How does a small protein hold a surface that is greasy in the middle and charged around the edge? Our target is the dinitrogenase iron-molybdenum cofactor biosynthesis domain-containing protein from Gammaproteobacteria. Its site mixes methionine, leucine, phenylalanine and tryptophan with arginine, aspartate and glutamate. A binder must cover the greasy part without stranding a charge there, and still satisfy the polar rim. Everything said here about structures and effects is a computed prediction, likely but not verified by any measurement.

The target reads: MELPDVERIGFGVIADKDEHAPVFSHSDRFWIVDLKRRKEVIWSEYRDNPYVQTCKEKYPNPSAIGDHPCDEELEIYRKIGEMLKDCKYVSGQNFGNYAADALEAAGTEAMMNFSHQPQEWVDSLIEARGYAGYRD

The binder, a 64-residue helical minibinder, starts as: GREEKEKFIEKIEEQMEEYIEKAEEKLEEFAEEDDDDDDDVERLFRRFMIFMQFMMEILEEILQ

Predicted complex (target, then binder):
Amino acid sequence: MELPDVERIGFGVIADKDEHAPVFSHSDRFWIVDLKRRKEVIWSEYRDNPYVQTCKEKYPNPSAIGDHPCDEELEIYRKIGEMLKDCKYVSGQNFGNYAADALEAAGTEAMMNFSHQPQEWVDSLIEARGYAGYRD
Amino acid sequence: GREEKEKFIEKIEEQMEEYIEKAEEKLEEFAEEDDDDDDDVERLFRRFMIFMQFMMEILEEILQ
């Protein structure tokens, strides 16, 4: 298997806990993780979401089916995409289609992840890699 | 040891099964809205498939 040496994954999270935000654009912060060969977190950081208040107040139910968001909403999604364009994947419990489009246009991929806590999911990936080389 | 690996694999398989059930339920909810916008349903499906591919790669690596 040919895994990349380092994969950067961004998670949409709630404030001071490593919990997925229920709606990605309503994340308080983005937790960015560099995962080396899915074996080890070698670096991480938080990036504040400057649009969280606007998204929660003006766009509480982001467009899903059939609706076209206004230019302001689309521009917010584009800016969030720019903030996260260095990520290979962006993880969230729920994305609007236009938010997901903006992430893809920026060069990343939106991944639906129902895990409650990003840290637990990352820990599971690392544990799995530990077993991959295990031969009994 | 080996028993711990087997328990871990069973746990991951159960989580994948639960994920699939949730994904199917969400897709059915979109389909029940009784509109002709299949493109929106397909875009949602793609986001589930990205996660599934990621997890399948993990399982394949463990099962080697």

We change it one edit at a time, always comparing with the running best, which at first is this starting design.

## p.Arg2Trp

Arg2, near the start of the binder's first helix, forms a salt bridge with the target's Asp136. Is it true, as a colleague might think, that the p.Arg2Trp variant is predicted to bind more poorly than the running best? No, predicted binding is comparable, and the running best stands. Trp2 finds no steady partner on the target. Perhaps the lost salt bridge, out at the end of the helix, was worth little.

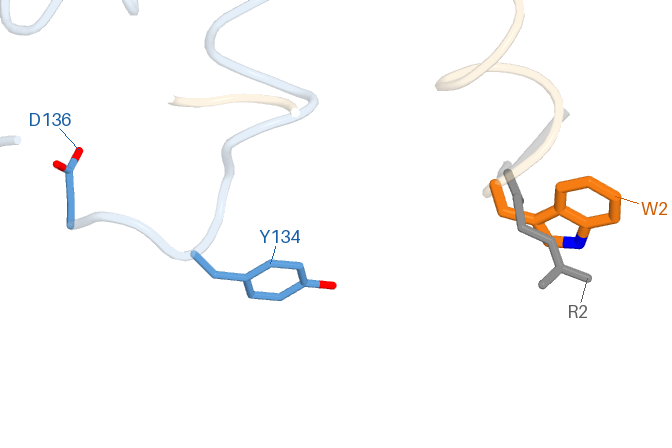
Close-up of p.Arg2Trp, with the old side chain gray, the new one orange, and the target's Tyr134 and Asp136 blue. The close-ups each come from a single predicted structure, whose polar contacts are dashed; the text counts only contacts that most of the models share.

## p.Ile62Met

Ile62, near the end of the binder's second helix, rests against the target's Ala128. What is the predicted effect of p.Ile62Met on binding? Neutral. The running best is unchanged. Met62 keeps Ala128 and also reaches Tyr131, but one greasy side chain has replaced another, which may be why little changes.

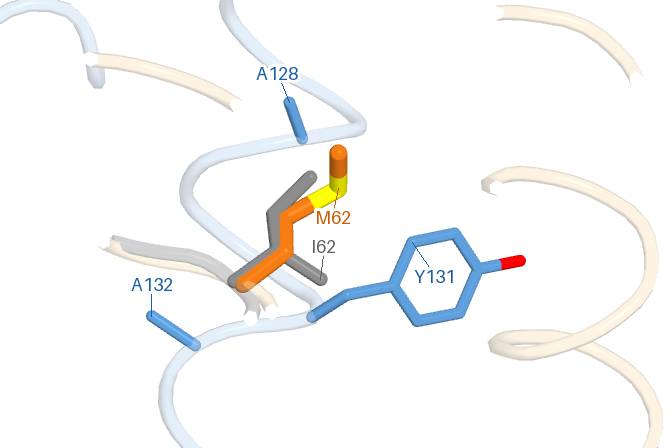
Close-up of p.Ile62Met beside the target's Ala128, Tyr131 and Ala132.

## p.Tyr19Phe

Binder Tyr19, in the first helix, hydrogen-bonds to the backbone of the target's Met112 and lies against Phe114. Is the p.Tyr19Phe variant predicted to be better, worse, or the same as the running best? The same, so Tyr19 stays. Phe19 cannot make that hydrogen bond, yet it touches both Met112 and Phe114, and the binder's Lys26 picks up a hydrogen bond to Asn94. These contacts may make up for the lost one.

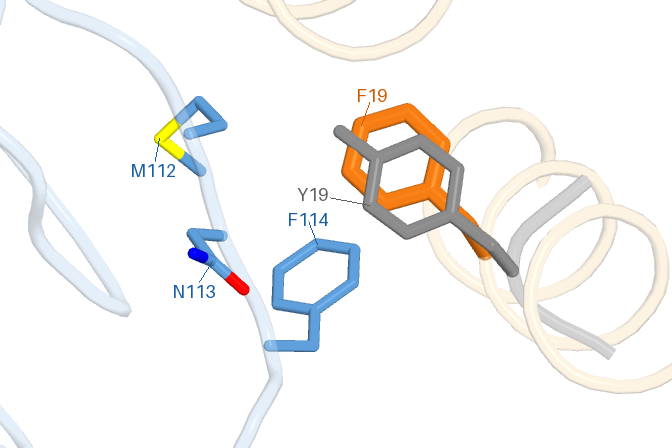
Close-up of p.Tyr19Phe beside the target's Met112, Asn113 and Phe114.

## p.Asp37Glu

Asp37 sits in the binder's loop between the helices and has no steady contact with the target. What is the net predicted effect when the running best is altered to give the p.Asp37Glu variant? No net effect, and the aspartate is kept. Glu37 makes no steady contact either. The charge is the same and only the length differs, so a quiet result is unsurprising.

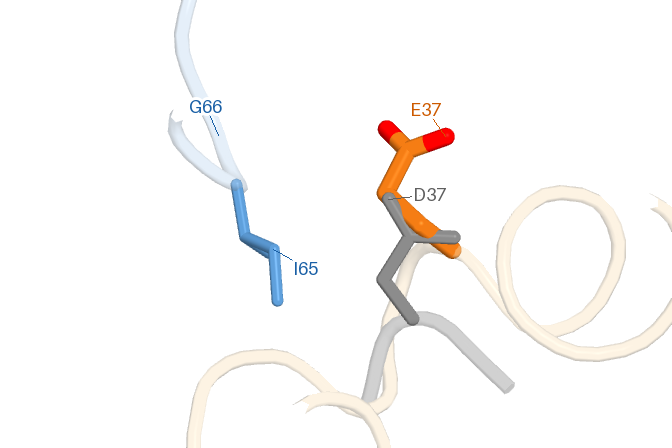
Close-up of p.Asp37Glu in the binder's loop, with the target's Ile65 and Gly66.

## p.Glu57Gly

Glu57, in the second helix, forms a salt bridge with the target's Arg38. Could p.Glu57Gly give the binder a tighter predicted hold? No, the hold stays similar, and Glu57 remains. Gly57 has no side chain to meet Arg38, and two contacts elsewhere go too: the binder's Lys26 with Phe114, and its Phe51 with Met112. The contacts alone would suggest a loss, and they do not explain why none is predicted.

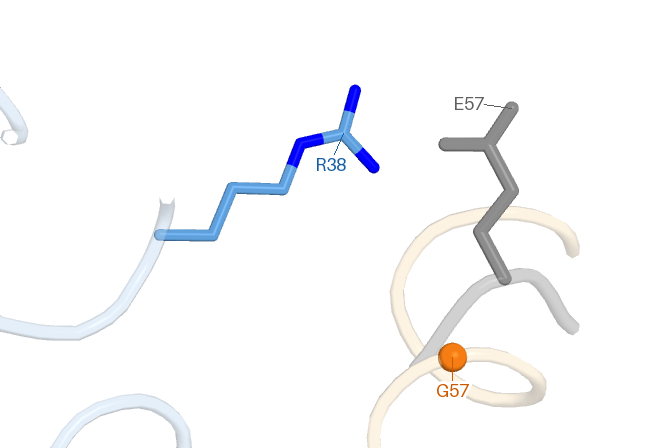
Close-up of p.Glu57Gly beside the target's Arg38.

## p.Ile58Met

One helical turn's reach from there, binder Ile58 touches only Leu125 of the target. Would you agree with a colleague who expects the p.Ile58Met variant to bind more poorly than the running best? The prediction disagrees: it binds more strongly, and Met58 is carried forward. Met58 touches Ser124, Leu125 and Ala128, and the binder's Phe8 now meets Ser124 as well. Two contacts made by Phe51 and Met55 disappear. A longer, flexible, greasy side chain probably covers this patch more fully.

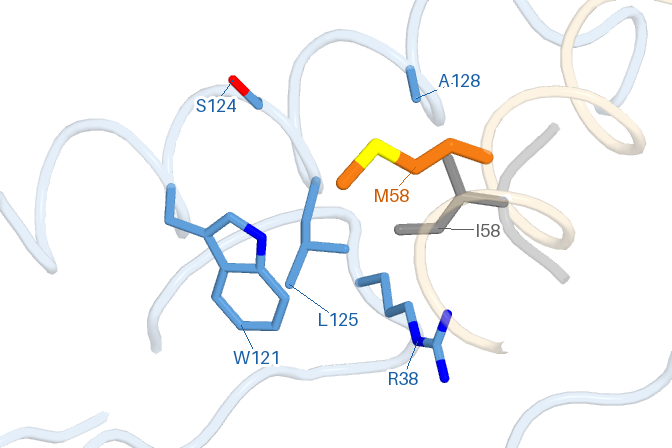
Close-up of p.Ile58Met beside the target's Arg38, Trp121, Ser124, Leu125 and Ala128.

## p.Arg43Tyr

Arg43, early in the second helix, forms a salt bridge with the target's Asp101, hydrogen-bonds to the backbone of Asn97 and lies against Asn97 too. What does p.Arg43Tyr do to predicted binding? Negative. Arg43 stays. Tyr43 keeps a hydrogen bond to Asp101 but loses Asn97. Tyrosine carries no positive charge to pair with the aspartate, which likely accounts for some of the loss.

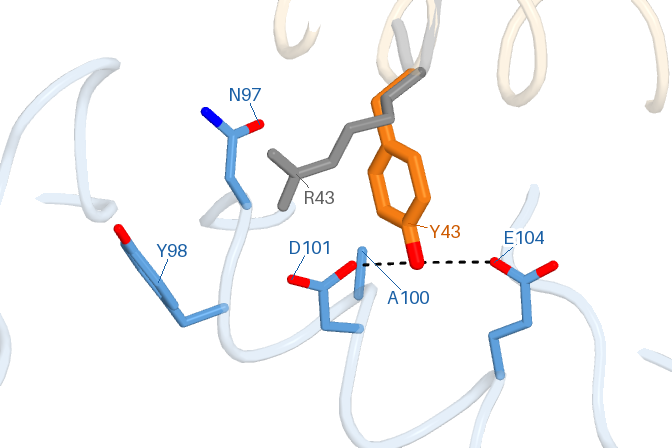
Close-up of p.Arg43Tyr beside the target's Asn97, Tyr98, Ala100, Asp101 and Glu104.

## p.Lys26Ala

Binder Lys26, in the first helix, lies along the target's Phe114. Can you say whether the p.Lys26Ala variant is predicted to be better, worse, or the same as the running best? Worse, so the lysine is retained. Ala26 is too short to keep a steady contact. Salt bridges appear elsewhere, from Arg2 to Asp136 and from Arg46 to Glu109, but they do not seem to compensate for the cover lost over Phe114.

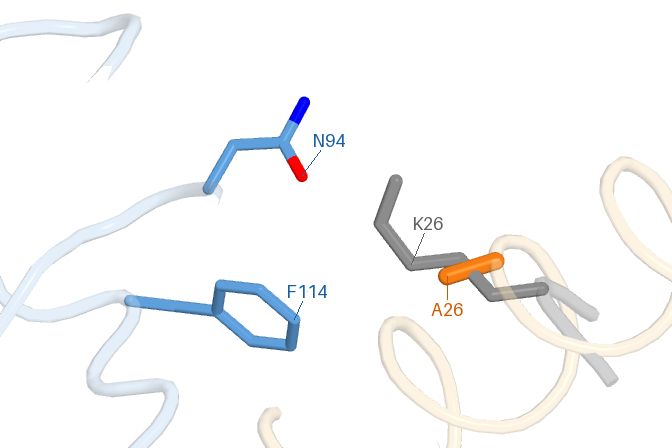
Close-up of p.Lys26Ala beside the target's Asn94 and Phe114.

## p.Lys22Arg

One turn earlier, Lys22 also lies against the target's Phe114. What is the net effect on predicted binding when the running best is altered to give the p.Lys22Arg variant? No net effect; Lys22 stays. Arg22 touches Phe114 just as the lysine did. Both side chains are long and positively charged, so they are plausibly interchangeable here.

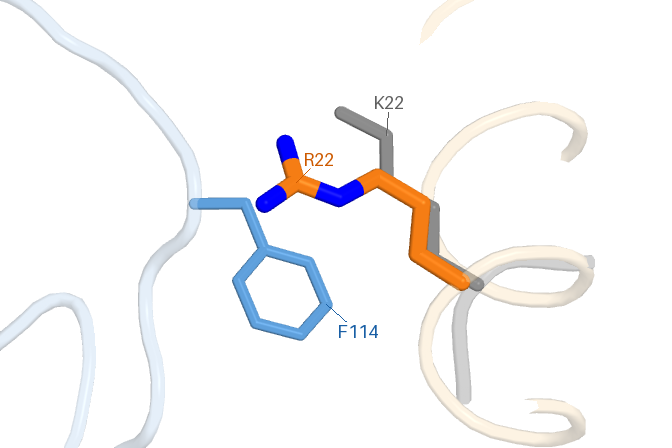
Close-up of p.Lys22Arg beside the target's Phe114.

## p.Phe54Leu

Phe54 sits in the greasy heart of the interface, touching the target's Ile9, Arg38, Tyr89, Met111, Trp121 and Leu125. Could p.Phe54Leu give a tighter predicted hold? No, the hold stays similar, and the phenylalanine is kept. Leu54 holds on to Tyr89, Met111 and Trp121 but gives up the other three. It is smaller yet still greasy, and that may be enough.

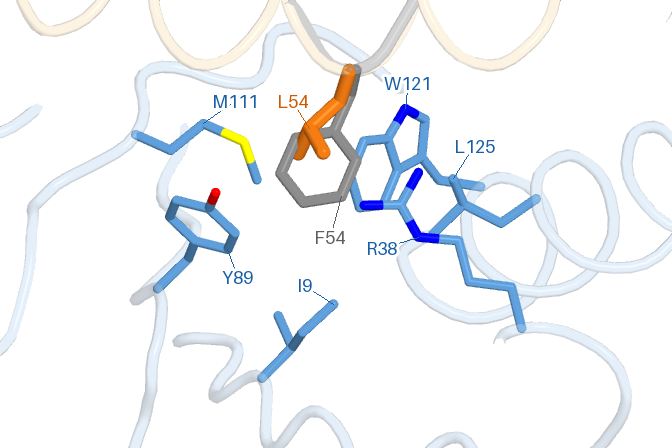
Close-up of p.Phe54Leu beside the target's Ile9, Arg38, Tyr89, Met111, Trp121 and Leu125.

## p.Phe51Tyr

Nearby, binder Phe51 touches the target's Met111, Asn113 and Trp121. Is a colleague right to think that the p.Phe51Tyr variant binds more poorly than the running best? Not according to the prediction: it binds more strongly, and Tyr51 joins the running best. Yet Tyr51 touches the same three residues, so the contacts do not explain the gain. The new hydroxyl may suit a spot where greasy and polar neighbors mix.

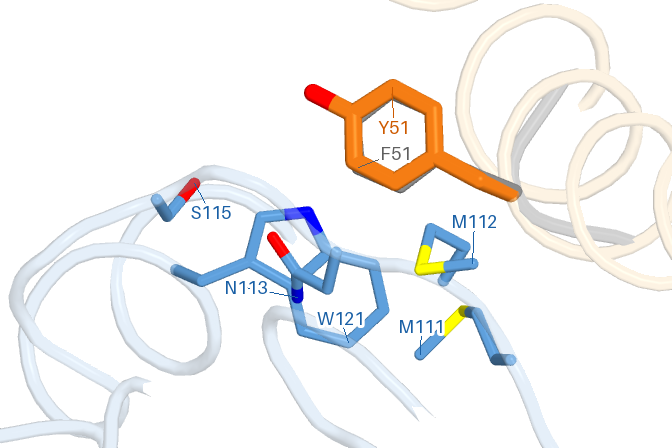
Close-up of p.Phe51Tyr beside the target's Met111, Met112, Asn113, Ser115 and Trp121.

## p.Met58Arg

Back to position 58, where the binder's Met58 now covers Ser124, Leu125 and Ala128. What is the predicted effect of p.Met58Arg? Negative, and by a large margin. Met58 stays. Arg58 still touches all three residues and even adds a hydrogen bond to Ser124, so contact is not what is missing. More likely, a positive charge is costly to place against such greasy surroundings.

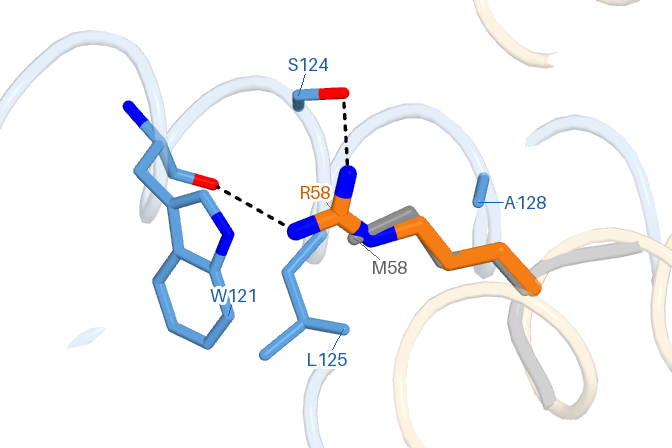
Close-up of p.Met58Arg beside the target's Trp121, Ser124, Leu125 and Ala128.

## p.Arg2Ser

In the running best, binder Arg2 now makes only a glancing contact with the target's Tyr134. Is the p.Arg2Ser variant predicted to be better, worse, or the same? The same, and Arg2 remains. The short Ser2 has no steady contact. With so little at stake before the edit, there was probably little to lose.

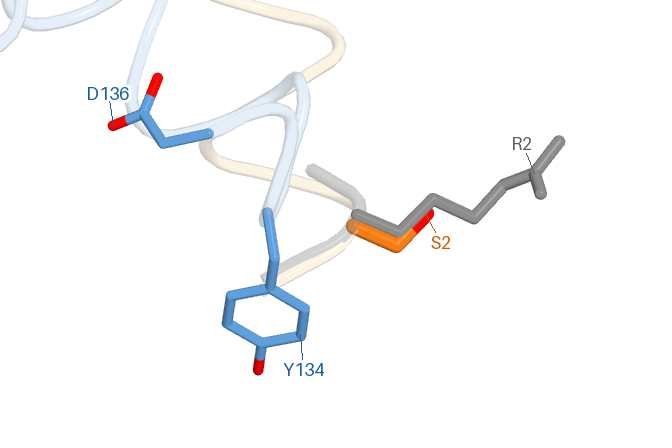
Close-up of p.Arg2Ser beside the target's Tyr134 and Asp136.

## p.Phe48Ile

Phe48, in the second helix, touches the target's Met112 and Phe114. What is the net predicted effect of altering the running best to give the p.Phe48Ile variant? A net gain in binding, and Ile48 is carried forward. Ile48 itself keeps only Met112, while the binder's Leu44 also reaches Met112 and its Lys26 hydrogen-bonds to Asn94. Perhaps a smaller side chain leaves room for these neighbors.

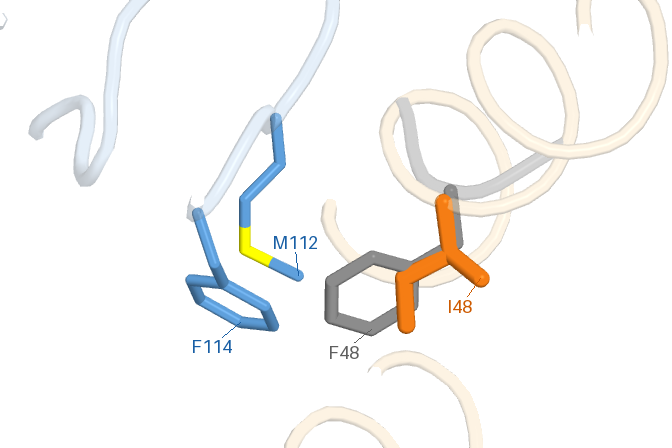
Close-up of p.Phe48Ile beside the target's Met112 and Phe114.

## p.Tyr19Asp

We return to binder Tyr19, which hydrogen-bonds to the backbone of Met112 and touches Met112 and Phe114. Could p.Tyr19Asp give the binder a tighter predicted hold? Yes, a tighter hold, and Asp19 enters the running best. Asp19 keeps only Phe114, but the binder's Ala23, Ile48 and Tyr51 now touch Phe114 as well. That closer gathering may help, though why an aspartate should bring it about is unclear.

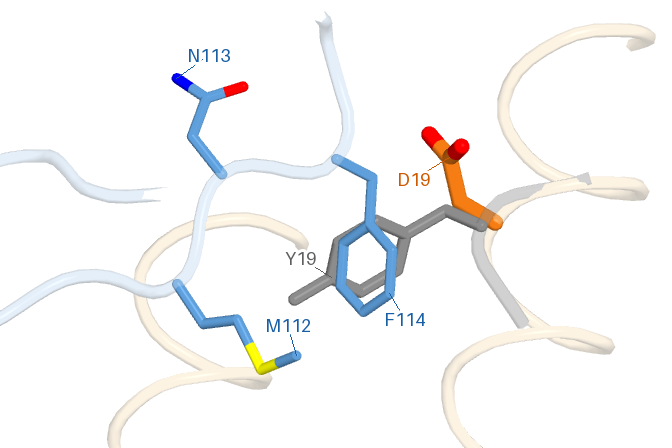
Close-up of p.Tyr19Asp beside the target's Met112, Asn113 and Phe114.

## p.Arg46Asn

Arg46, in the second helix, forms a salt bridge with the target's Glu104. Does the p.Arg46Asn variant bind more poorly than the running best, as a colleague might suppose? The prediction says binding is comparable, and Arg46 stays. Asn46 has no steady contact, and the binder's Glu61 loses its touch on Arg129. This salt bridge seems to contribute little by itself.

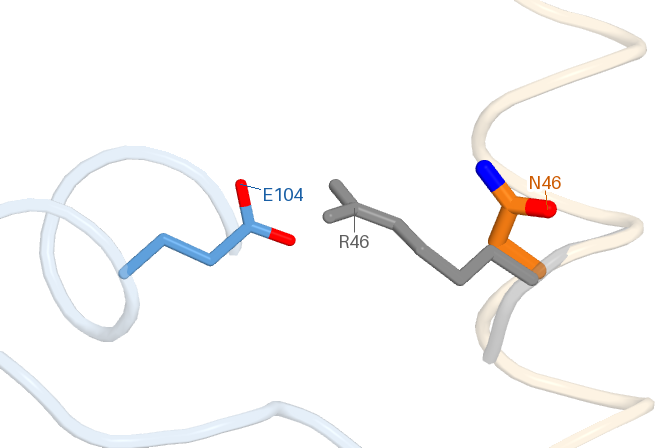
Close-up of p.Arg46Asn beside the target's Glu104.

## p.Asp40Asn

Asp40, at the start of the second helix, hydrogen-bonds to the target's Asn97. What is the predicted effect of p.Asp40Asn? Neutral. The aspartate is kept. Asn40 makes a hydrogen bond to Asn97 too, so the charge appears to matter little here.

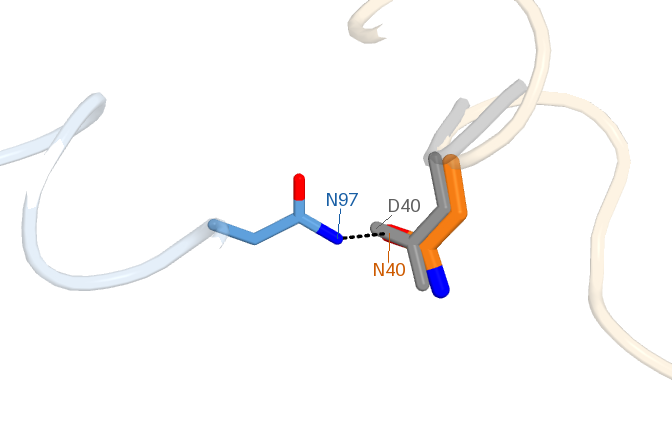
Close-up of p.Asp40Asn beside the target's Asn97.

## What this target wants

The overall best is the running best as it now stands, carrying p.Ile58Met, p.Phe51Tyr, p.Phe48Ile and p.Tyr19Asp. It is predicted to bind far better than the starting design.

Its sequence is: GREEKEKFIEKIEEQMEEDIEKAEEKLEEFAEEDDDDDDDVERLFRRIMIYMQFMMEMLEEILQ

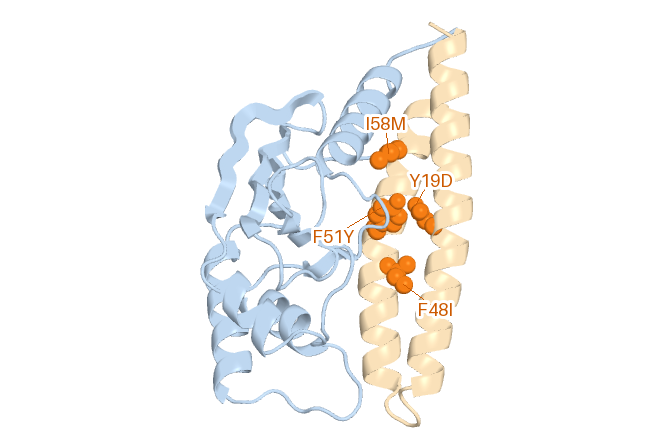
The whole final complex, target pale blue and binder pale orange, with the side chains that differ from the start as orange spheres.

So what do the predictions favor? On the second helix, a greasy strip does much of the covering. Position 58 wants a long, uncharged side chain: methionine beats isoleucine, and arginine is far worse. Position 51 favors tyrosine over phenylalanine, and position 48 favors isoleucine over phenylalanine. Positions 54 and 62 need something greasy, but tolerate a change of shape. Arg47 and Ile50 also touch many target residues, though no edit tests them.

Around Phe114, position 26 wants lysine rather than alanine, and position 22 accepts either long, positive side chain. Position 19 favors aspartate, while tyrosine and phenylalanine rank alike; the reason remains open.

At the rim, keep Arg43 facing Asp101 and Asn97. Do not assume that every salt bridge matters as much: replacing Arg2, Arg46 or Glu57 costs little in the predictions. Above all, avoid placing a charge against the greasy patch around Leu125 and Ala128, and don't judge an edit by its number of contacts alone.